# Mutating a nanobody against an acylphosphatase-like domain

The nanobody covers a largely nonpolar helical surface and an adjoining strand of its target, an acylphosphatase-like domain-containing protein from Methylobacteriaceae. All structures here, and all gains, losses and neutral effects, are computed rather than measured.

Target sequence: MKPTDDSTVETAEIQIRGRIDAEAFREFVSLYSRRLDLQGECELVDVDALTIVVRGRKALVAMLATACSLGPARSMVHDIRISVRPNDPSSLRQQSRAPDSY

Starting nanobody: QVQLVESGGGLVQAGGSLRLSCAASGIILRSSDVGWYRQAPGKERELVAGISSDDDEIYYADSVKGRFTISRDNAKNTVYLQMNSLKPEDTAVYYCAAADESEEVKVYWGQGTQVTVSS

A model of the two together, with the target as the first chain:
């Protein structure tokens, strides 16, 4: 049996740039990840950039990215990018040597 | 330019039903990830239901499972939220949001529609 909900689990990177309070954003991401049953971790790449590595259902990953566009109060998000990691390393190597900050 | 317009909100008694619509212009919802969010006074905006692009993967918050149904009409470029068995705790402003699948993700929000459920 192949339920559609299990077949759409992915690992993605959400790259966020803007004026960000990193501590407030970590709490925001933690709250939303718990609500959406996602496994996400937030890492500061630069003073004005965050990367969230998140695993879960594709629709929920997109919804987390949408919520991040508003962010916690007093944040100003300028750019969001999502890249999905390949779940099969049949290519030469995975594309996670280092997160692109830009 | 992109616009999302929510409609269908209003006042309804507990146990009643409403259907919300999110009509889009300037963006094709079939190829977008679309979510319905709600925000009650004094609370954070929370995701209620979502539908992914292309494969129609669907999510519901636990609080609305079995009562709410998200659907998409690609011919009308519209996403719906059918809300049945409404409860007073469903009272909120409901927003639709869409995420473009271009290389640089762009997120668009509607202005919201009020849903009020009286006991």
């Amino acid at each position: 049996m192949k339920p559609t909900d299990d077949s759409t689990v992915e690992t993605a990177e959400i790259q966020i740039r803007g004026r960000i309070d990193a501590e407030a954003f970590r709490e925001f991401v933690s709250l939303y990840s718990r609500r959406l049953d996602l496994q996400g971790e937030c890492e500061l790449v630069d003073v004005d950039a965050l990367t969230i590595v998140v695993r879960g259902r594709k629709a929920l990953v997109a919804m987390l990215a949408t919520a991040c566009s508003l962010g916690p109060a007093r944040s100003m998000v300028h750019d969001i990018r999502i890249s999905v990691r390949p779940n099969d390393p049949s290519s030469l190597r995975q594309q996670s040597r280092a997160p692109d900050s830009y | 330019q992109v616009q999302l317009v929510e409609s269908g909100g209003g006042l309804v008694q507990a146990g009643g039903s409403l259907r919300l619509s999110c009509a889009a212009s300037g963006i094709i919802l079939r190829s977008s990830d679309v979510g319905w969010y709600r925000q009650a006074p004094g609370k954070e905006r929370e995701l209620v239901a979502g539908i992914s692009s292309d494969d129609d993967e669907i999510y519901y918050a636990d609080s609305v499972k079995g009562r709410f149904t998200i659907s998409r009409d690609n011919a009308k470029n519209t996403v719906y939220l059918q809300m049945n068995s409404l409860k007073p705790e469903d009272t909120a402003v409901y927003y639709c949001a869409a995420a473009d699948e271009s290389e640089e993700v762009k997120v668009y929000w509607g202005q919201g529609t009020q849903v009020t459920v009286s006991s």

Numbering is sequential along each chain rather than by an antibody scheme, and residues are the binder's unless labelled as the target's.

Initially, framework residues Tyr37, Arg45, Leu47 and Trp109 cover target Leu36, Met63, Thr66 and Leu70. Among the binding loops, CDR1 meets target Ala62, CDR2 reaches target Leu36, Arg57 and Leu60, and CDR3 lies against the strand bearing target Ile80 and Ile82.

## 1. p.Gly50Lys/p.Glu104Tyr

With p.Gly50Lys/p.Glu104Tyr, the nanobody is predicted to bind more loosely than the starting design, which remains the current lead. Gly50 in CDR2 grazes target Met63, and Glu104 in CDR3 sits near the like-charged target Asp79. The variant has no reliable pose. A long, charged lysine beside methionine may outweigh any relief of repulsion.

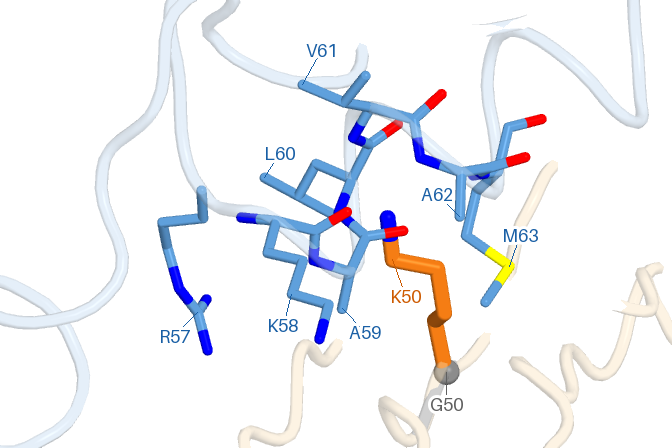
p.Gly50Lys on the earlier pose near target Leu60 and Met63, with the old side chain gray, the new one orange and target residues blue. These views use one predicted model apiece and draw its polar contacts as dashes; the discussion ignores those that don't recur across predictions.

## 2. p.Ser52Ala/p.Tyr59Phe

The computed effect of p.Ser52Ala/p.Tyr59Phe is roughly neutral, and neither CDR2 mutation is kept. Phe59 rests on target Leu36 and Leu60 as tyrosine does, suggesting that the hydroxyl is dispensable. Position 52 stays peripheral, brushing target Ala59 and now Met63.

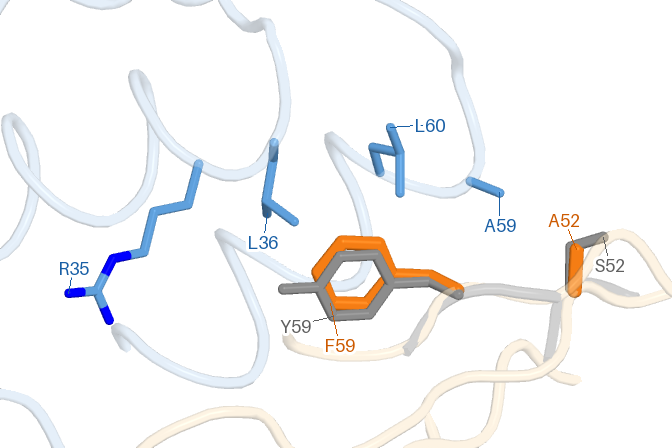
p.Ser52Ala/p.Tyr59Phe with target Leu36, Ala59 and Leu60.

## 3. p.Gly50Leu/p.Glu57Leu

Predicted target engagement falls with p.Gly50Leu/p.Glu57Leu, so the current lead stands. The variant cannot be placed with confidence. Leucine cannot reproduce the salt bridge from Glu57 to target Arg57, and at position 50 it may crowd target Met63.

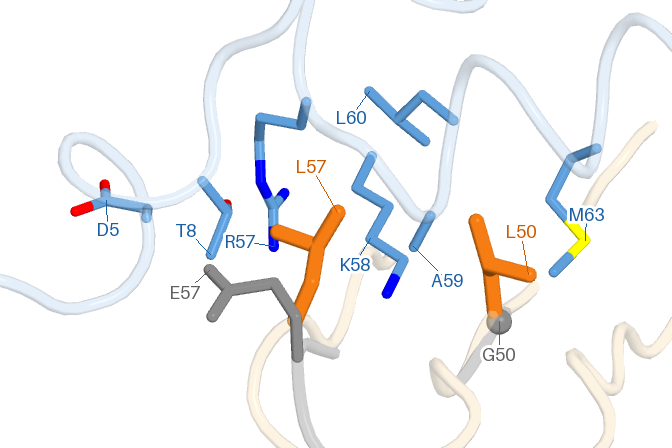
p.Gly50Leu/p.Glu57Leu on the earlier pose, near target Arg57 and Met63.

## 4. p.Val34Gln/p.Ser52Met

The p.Val34Gln/p.Ser52Met variant is expected to bind less strongly than the current lead and is dropped. Val34 in CDR1 and Ser52 only skim target Met63 and Ala59, respectively. With no dependable pose for the variant, these light contacts leave the loss unexplained.

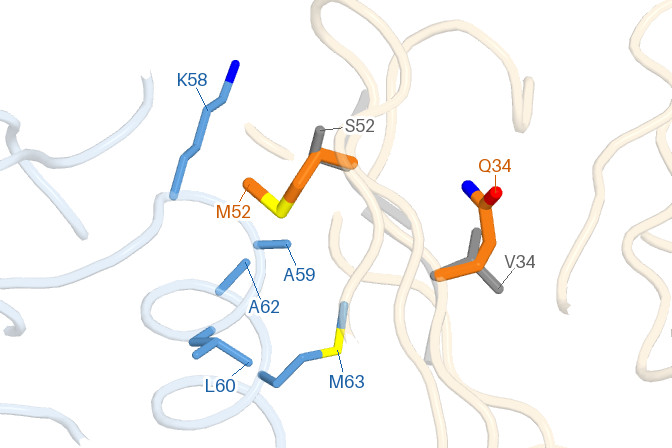
p.Val34Gln/p.Ser52Met on the earlier pose, near target Ala59 and Met63.

## 5. p.Tyr59Glu/p.Val105Ala

With p.Tyr59Glu/p.Val105Ala, modelled binding is looser, and the pair is discarded. The resulting pose is uncertain. Glutamate replaces a ring against target Leu36 and Leu60 with a charge, while alanine shortens the CDR3 side chain lying on target Ile82. Either plausibly weakens nonpolar packing.

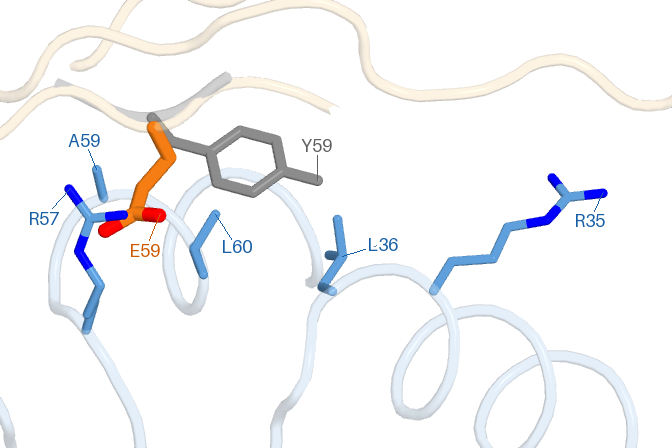
p.Tyr59Glu on the earlier pose, near target Leu36 and Leu60.

## 6. p.Asp100Tyr/p.Val105Ile

The predicted effect of p.Asp100Tyr/p.Val105Ile is strongly favorable, and this variant becomes the current lead. Ile105 reaches target Val84 as well as Ile82, and its backbone hydrogen bond moves from target Ile80 to Ile82. Asp33 and Glu104 gain salt bridges to target Lys58 and Arg81, respectively, and the repulsion from target Asp79 disappears.

The larger branched side chain may fit the nonpolar strand better. Position 100 makes no lasting contact before or after, although an indirect contribution through CDR3 shape remains possible.

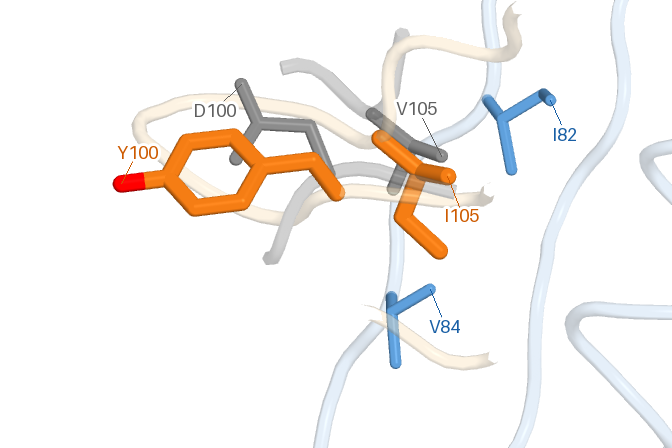
p.Asp100Tyr/p.Val105Ile with target Ile82 and Val84.

## 7. p.Asp56Glu/p.Ile105Thr

Computed engagement drops sharply with p.Asp56Glu/p.Ile105Thr, which is rejected. Thr105 still touches target Ile82 but loses the backbone hydrogen bond and the contact with target Val84. The pose shifts, and Asp33 loses its bridge to target Lys58. Since neither residue at 56 engages the target steadily, a smaller, polar side chain on the strand seems the likelier cause.

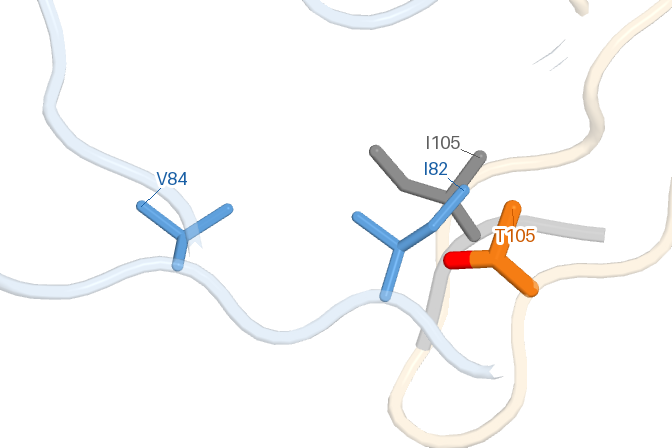
p.Ile105Thr with target Ile82 and Val84.

## 8. p.Glu101Leu/p.Ile105Val

The p.Glu101Leu/p.Ile105Val variant is predicted to bind less strongly than the current lead and is set aside. Leu101 removes a like-charge approach to target Glu10 and meets target Ala62. Val105, however, gives up target Val84 and returns its backbone bond to target Ile80. The binder shifts, breaking the links from Asp33 to target Lys58 and from Tyr37 to target Met63, which may outweigh the new packing.

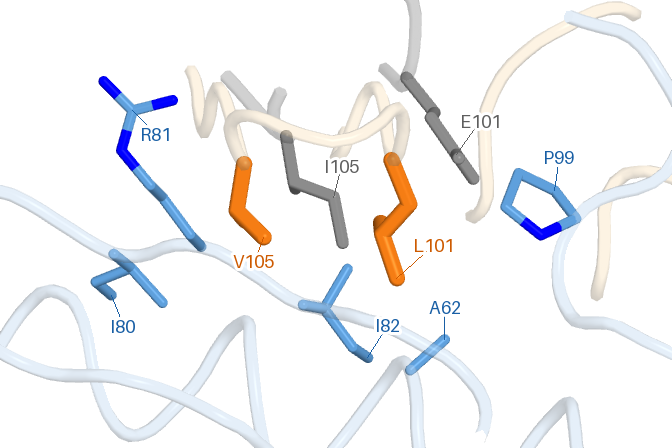
p.Glu101Leu/p.Ile105Val with target Ala62, Ile80 and Ile82.

## 9. p.Ala99Tyr/p.Glu103Thr

With p.Ala99Tyr/p.Glu103Thr, predicted binding is tighter, and both CDR3 mutations join the current lead. Ala99 scarcely reaches target Ala62 and Thr66, whereas Tyr99 lies against target Ala62, Ala65 and Ile82. The ring probably fills space between helix and strand, offsetting lost salt bridges to target Lys58 and Arg81. Position 103 has no stable contact in either form.

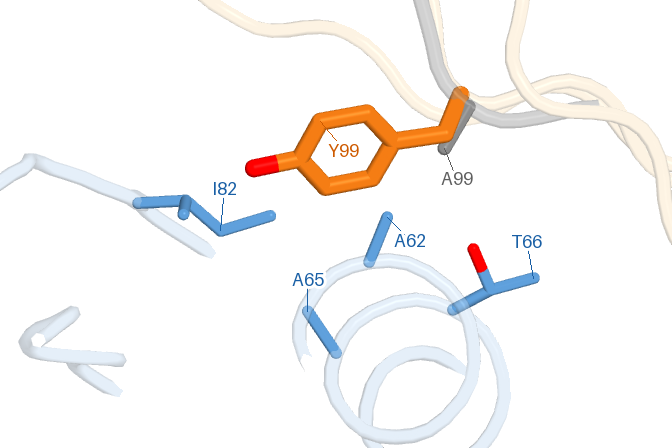
p.Ala99Tyr with target Ala62, Ala65 and Ile82.

## 10. p.Asp54Ala/p.Glu101Met

The modelled effect of p.Asp54Ala/p.Glu101Met is strongly unfavorable, and neither mutation is kept. Beforehand, Asp54 in CDR2 only grazes target Lys58, and Glu101 has no steady partner. No trustworthy pose emerges afterward. Removing a negative charge near lysine may matter, but the contacts do not explain so large a loss.

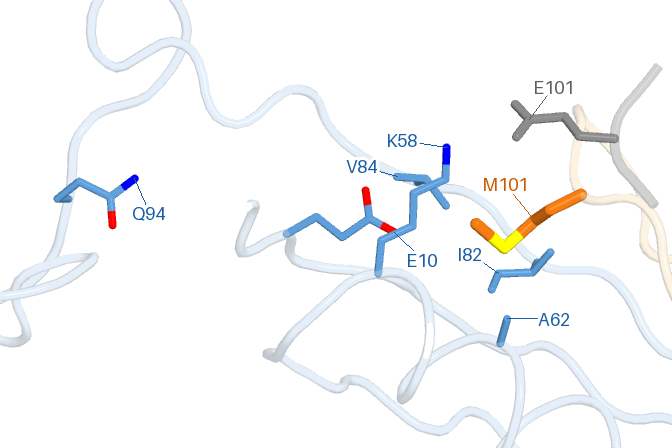
p.Glu101Met with target Glu10, Lys58 and Ala62.

## 11. p.Ile28Leu/p.Arg30Ser

Predicted engagement with p.Ile28Leu/p.Arg30Ser is comparable to that of the current lead, which stays. Neither CDR1 position holds a persistent target contact before or after, consistent with their tolerance of these changes.

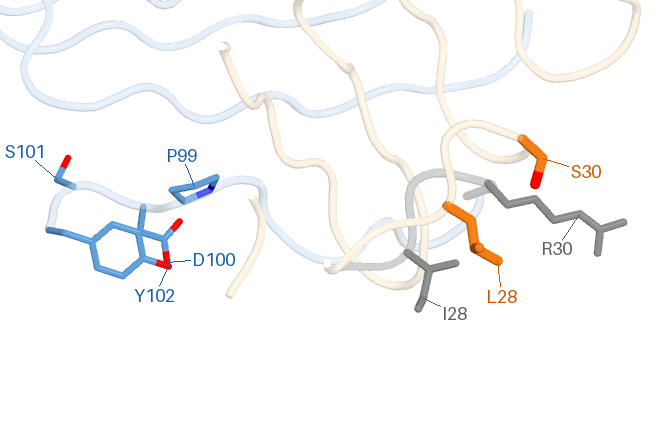
p.Ile28Leu/p.Arg30Ser with target Pro99 through Tyr102.

## 12. p.Glu101Arg/p.Val107Ile

The p.Glu101Arg/p.Val107Ile variant is expected to bind more strongly and becomes the current lead. Where glutamate has no partner, Arg101 forms a salt bridge with target Glu10, lies along target Lys58 and hydrogen-bonds to that lysine's backbone. Ile107 keeps valine's contact with target Thr66 and adds target Ser69 and Ile82. Complementary charge and fuller packing may both help, but their shares are not separated.

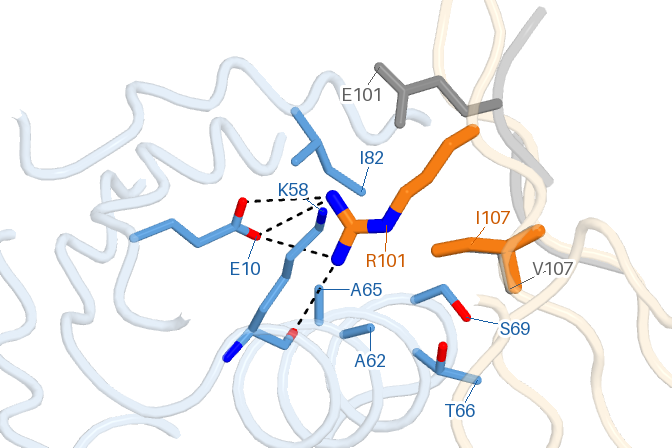
p.Glu101Arg/p.Val107Ile with target Glu10, Lys58, Ser69 and Ile82.

## 13. p.Arg101Tyr/p.Ile105Val

With p.Arg101Tyr/p.Ile105Val, the nanobody is predicted to bind much like the current lead, which is retained. Tyr101 leans on target Lys58 without arginine's polar bonds. Val105 loses target Val84 and only brushes target Ile82, which Ile107 also leaves. These losses do not explain a neutral result, and they suggest that neither Arg101 nor Ile105 is indispensable in this background.

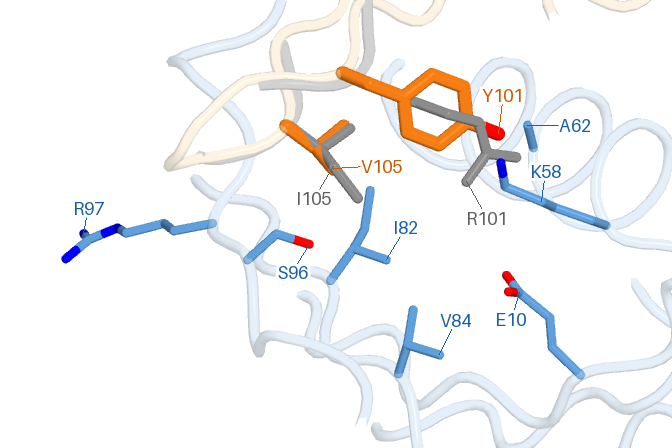
p.Arg101Tyr/p.Ile105Val with target Glu10, Lys58, Ile82 and Val84.

## 14. p.Asp33Leu/p.Gly35Ile

The computed effect of p.Asp33Leu/p.Gly35Ile is unfavorable, and this CDR1 pair is dropped. Leu33 keeps target Ala59 and Ala62 and adds target Met63. Ile35 presses on target Met63 and Thr66, where glycine merely skims the methionine. Meanwhile, Leu47 loses its backbone bond to target Tyr32, Asp54 its salt bridge to target Lys58, and Tyr99 its contact with target Ala65. Central bulk may disturb the surrounding fit.

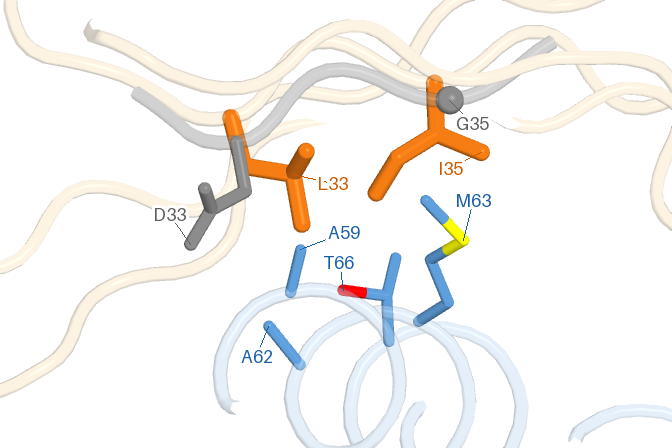
p.Asp33Leu/p.Gly35Ile with target Ala59, Ala62, Met63 and Thr66.

## 15. p.Gly50Leu/p.Ile107Leu

Modelled engagement is greatly reduced by p.Gly50Leu/p.Ile107Leu, leaving the current lead in place. As with the earlier replacements of Gly50, the pose is unresolved, which suggests little room beside target Met63. Leu107 could also disrupt isoleucine's fit against target Thr66, Ser69 and Ile82.

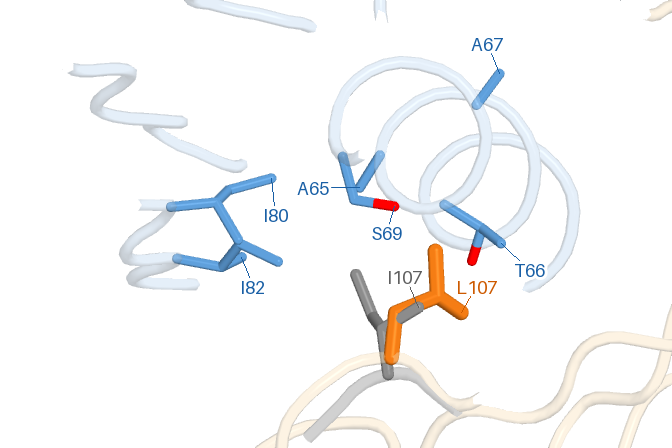
p.Ile107Leu on the earlier pose, near target Thr66, Ser69 and Ile82.

## 16. p.Asp55Gly/p.Glu104Arg

The p.Asp55Gly/p.Glu104Arg variant is predicted to bind about as strongly as the current lead and is not adopted. Gly55 gives up a faint contact with target Lys2. Unlike the unengaged Glu104, Arg104 rests against target Arg81, where charge repulsion may cancel the benefit of packing. The bridge from Asp54 to target Lys58 disappears without evident net cost.

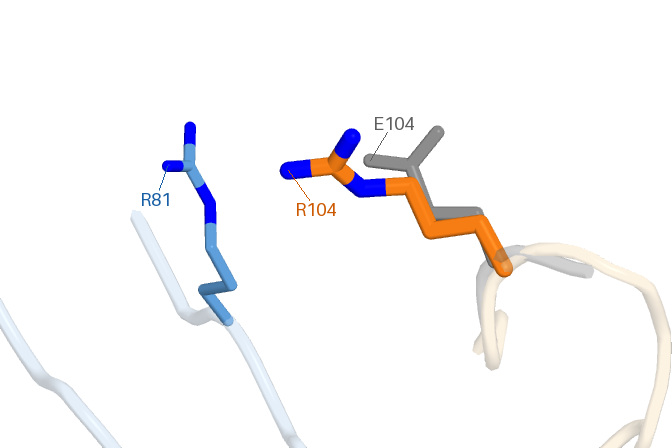
p.Glu104Arg with target Arg81.

## 17. p.Gly35Pro/p.Ile107Leu

With p.Gly35Pro/p.Ile107Leu, expected binding is looser, and the pair is rejected. Pro35 meets target Thr66 instead of grazing target Met63, while Leu107 trades target Ser69 for Ile80. In the framework, Arg45 loses its backbone bond to target Tyr32 and Glu46 its salt bridge to target Arg35. Proline's rigid backbone or leucine's different branching could be responsible.

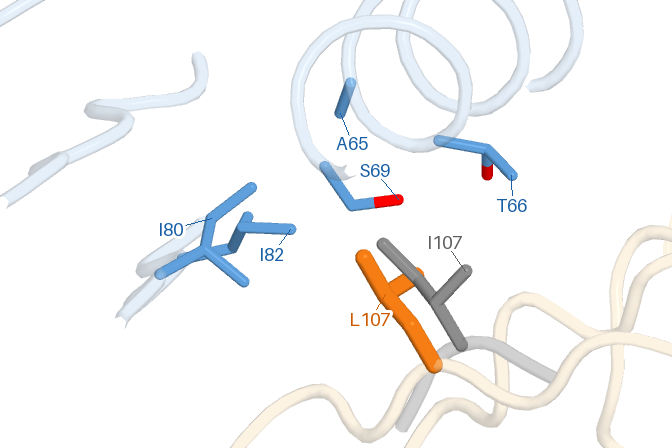
p.Ile107Leu with target Thr66, Ser69, Ile80 and Ile82.

## 18. p.Asp55Lys/p.Asp56Asn

The predicted effect of p.Asp55Lys/p.Asp56Asn is essentially nil, and the current lead is unchanged. The marginal contact between Asp55 and target Lys2 vanishes, and position 56 remains unengaged. Charge at these two CDR2 positions appears to matter little.

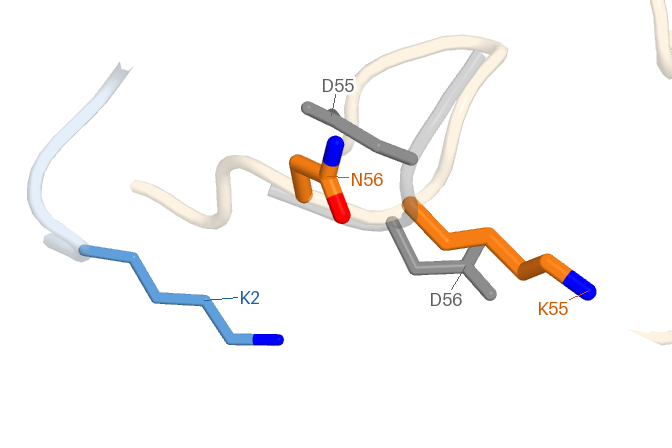
p.Asp55Lys/p.Asp56Asn with target Lys2.

## The resulting design and the target's preferences

The best design comes from round 12 and is predicted to bind far better than the start. It carries p.Ala99Tyr/p.Asp100Tyr/p.Glu101Arg/p.Glu103Thr/p.Val105Ile/p.Val107Ile.

Final sequence: QVQLVESGGGLVQAGGSLRLSCAASGIILRSSDVGWYRQAPGKERELVAGISSDDDEIYYADSVKGRFTISRDNAKNTVYLQMNSLKPEDTAVYYCAAYYRSTEIKIYWGQGTQVTVSS

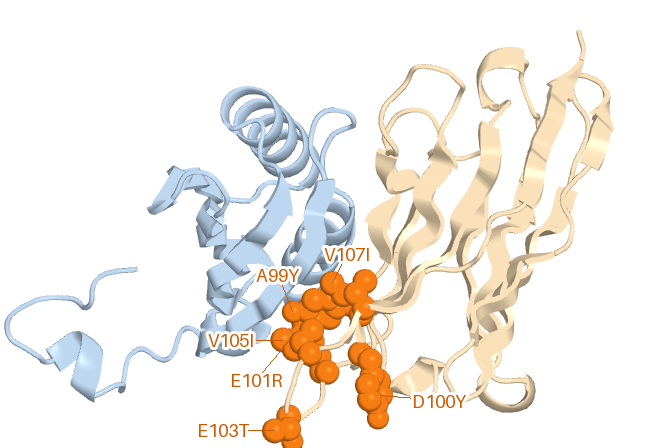
The final complex, with the target pale blue, the binder pale orange and side chains that differ from the start as orange spheres.

The predictions favor a CDR3 that covers the nonpolar surface spanning helix and strand: an aromatic ring at 99 over target Ala62 and Ala65, isoleucine at 105 on target Ile82 and Val84, and isoleucine at 107 against target Thr66, Ser69 and Ile82. Arginine at 101 complements target Glu10, although tyrosine there, paired with Val105, fares similarly. Because every mutation comes with a partner, these individual preferences are inferences.

The favored models also keep Tyr37, Leu47 and Trp109 on the target helices, and a ring at 59 on target Leu36 and Leu60. Around this core, acidic Glu46, Asp54 and Glu57 pair with target Arg35, Lys58 and Arg57, respectively.

The predictions disfavor variants that replace Gly35 or Gly50 near target Met63, put alanine or threonine at 105, or put leucine at 107. They favor added bulk where there appears to be room for it, and tend to disfavor it where it displaces the framework's hydrogen bonds to the target.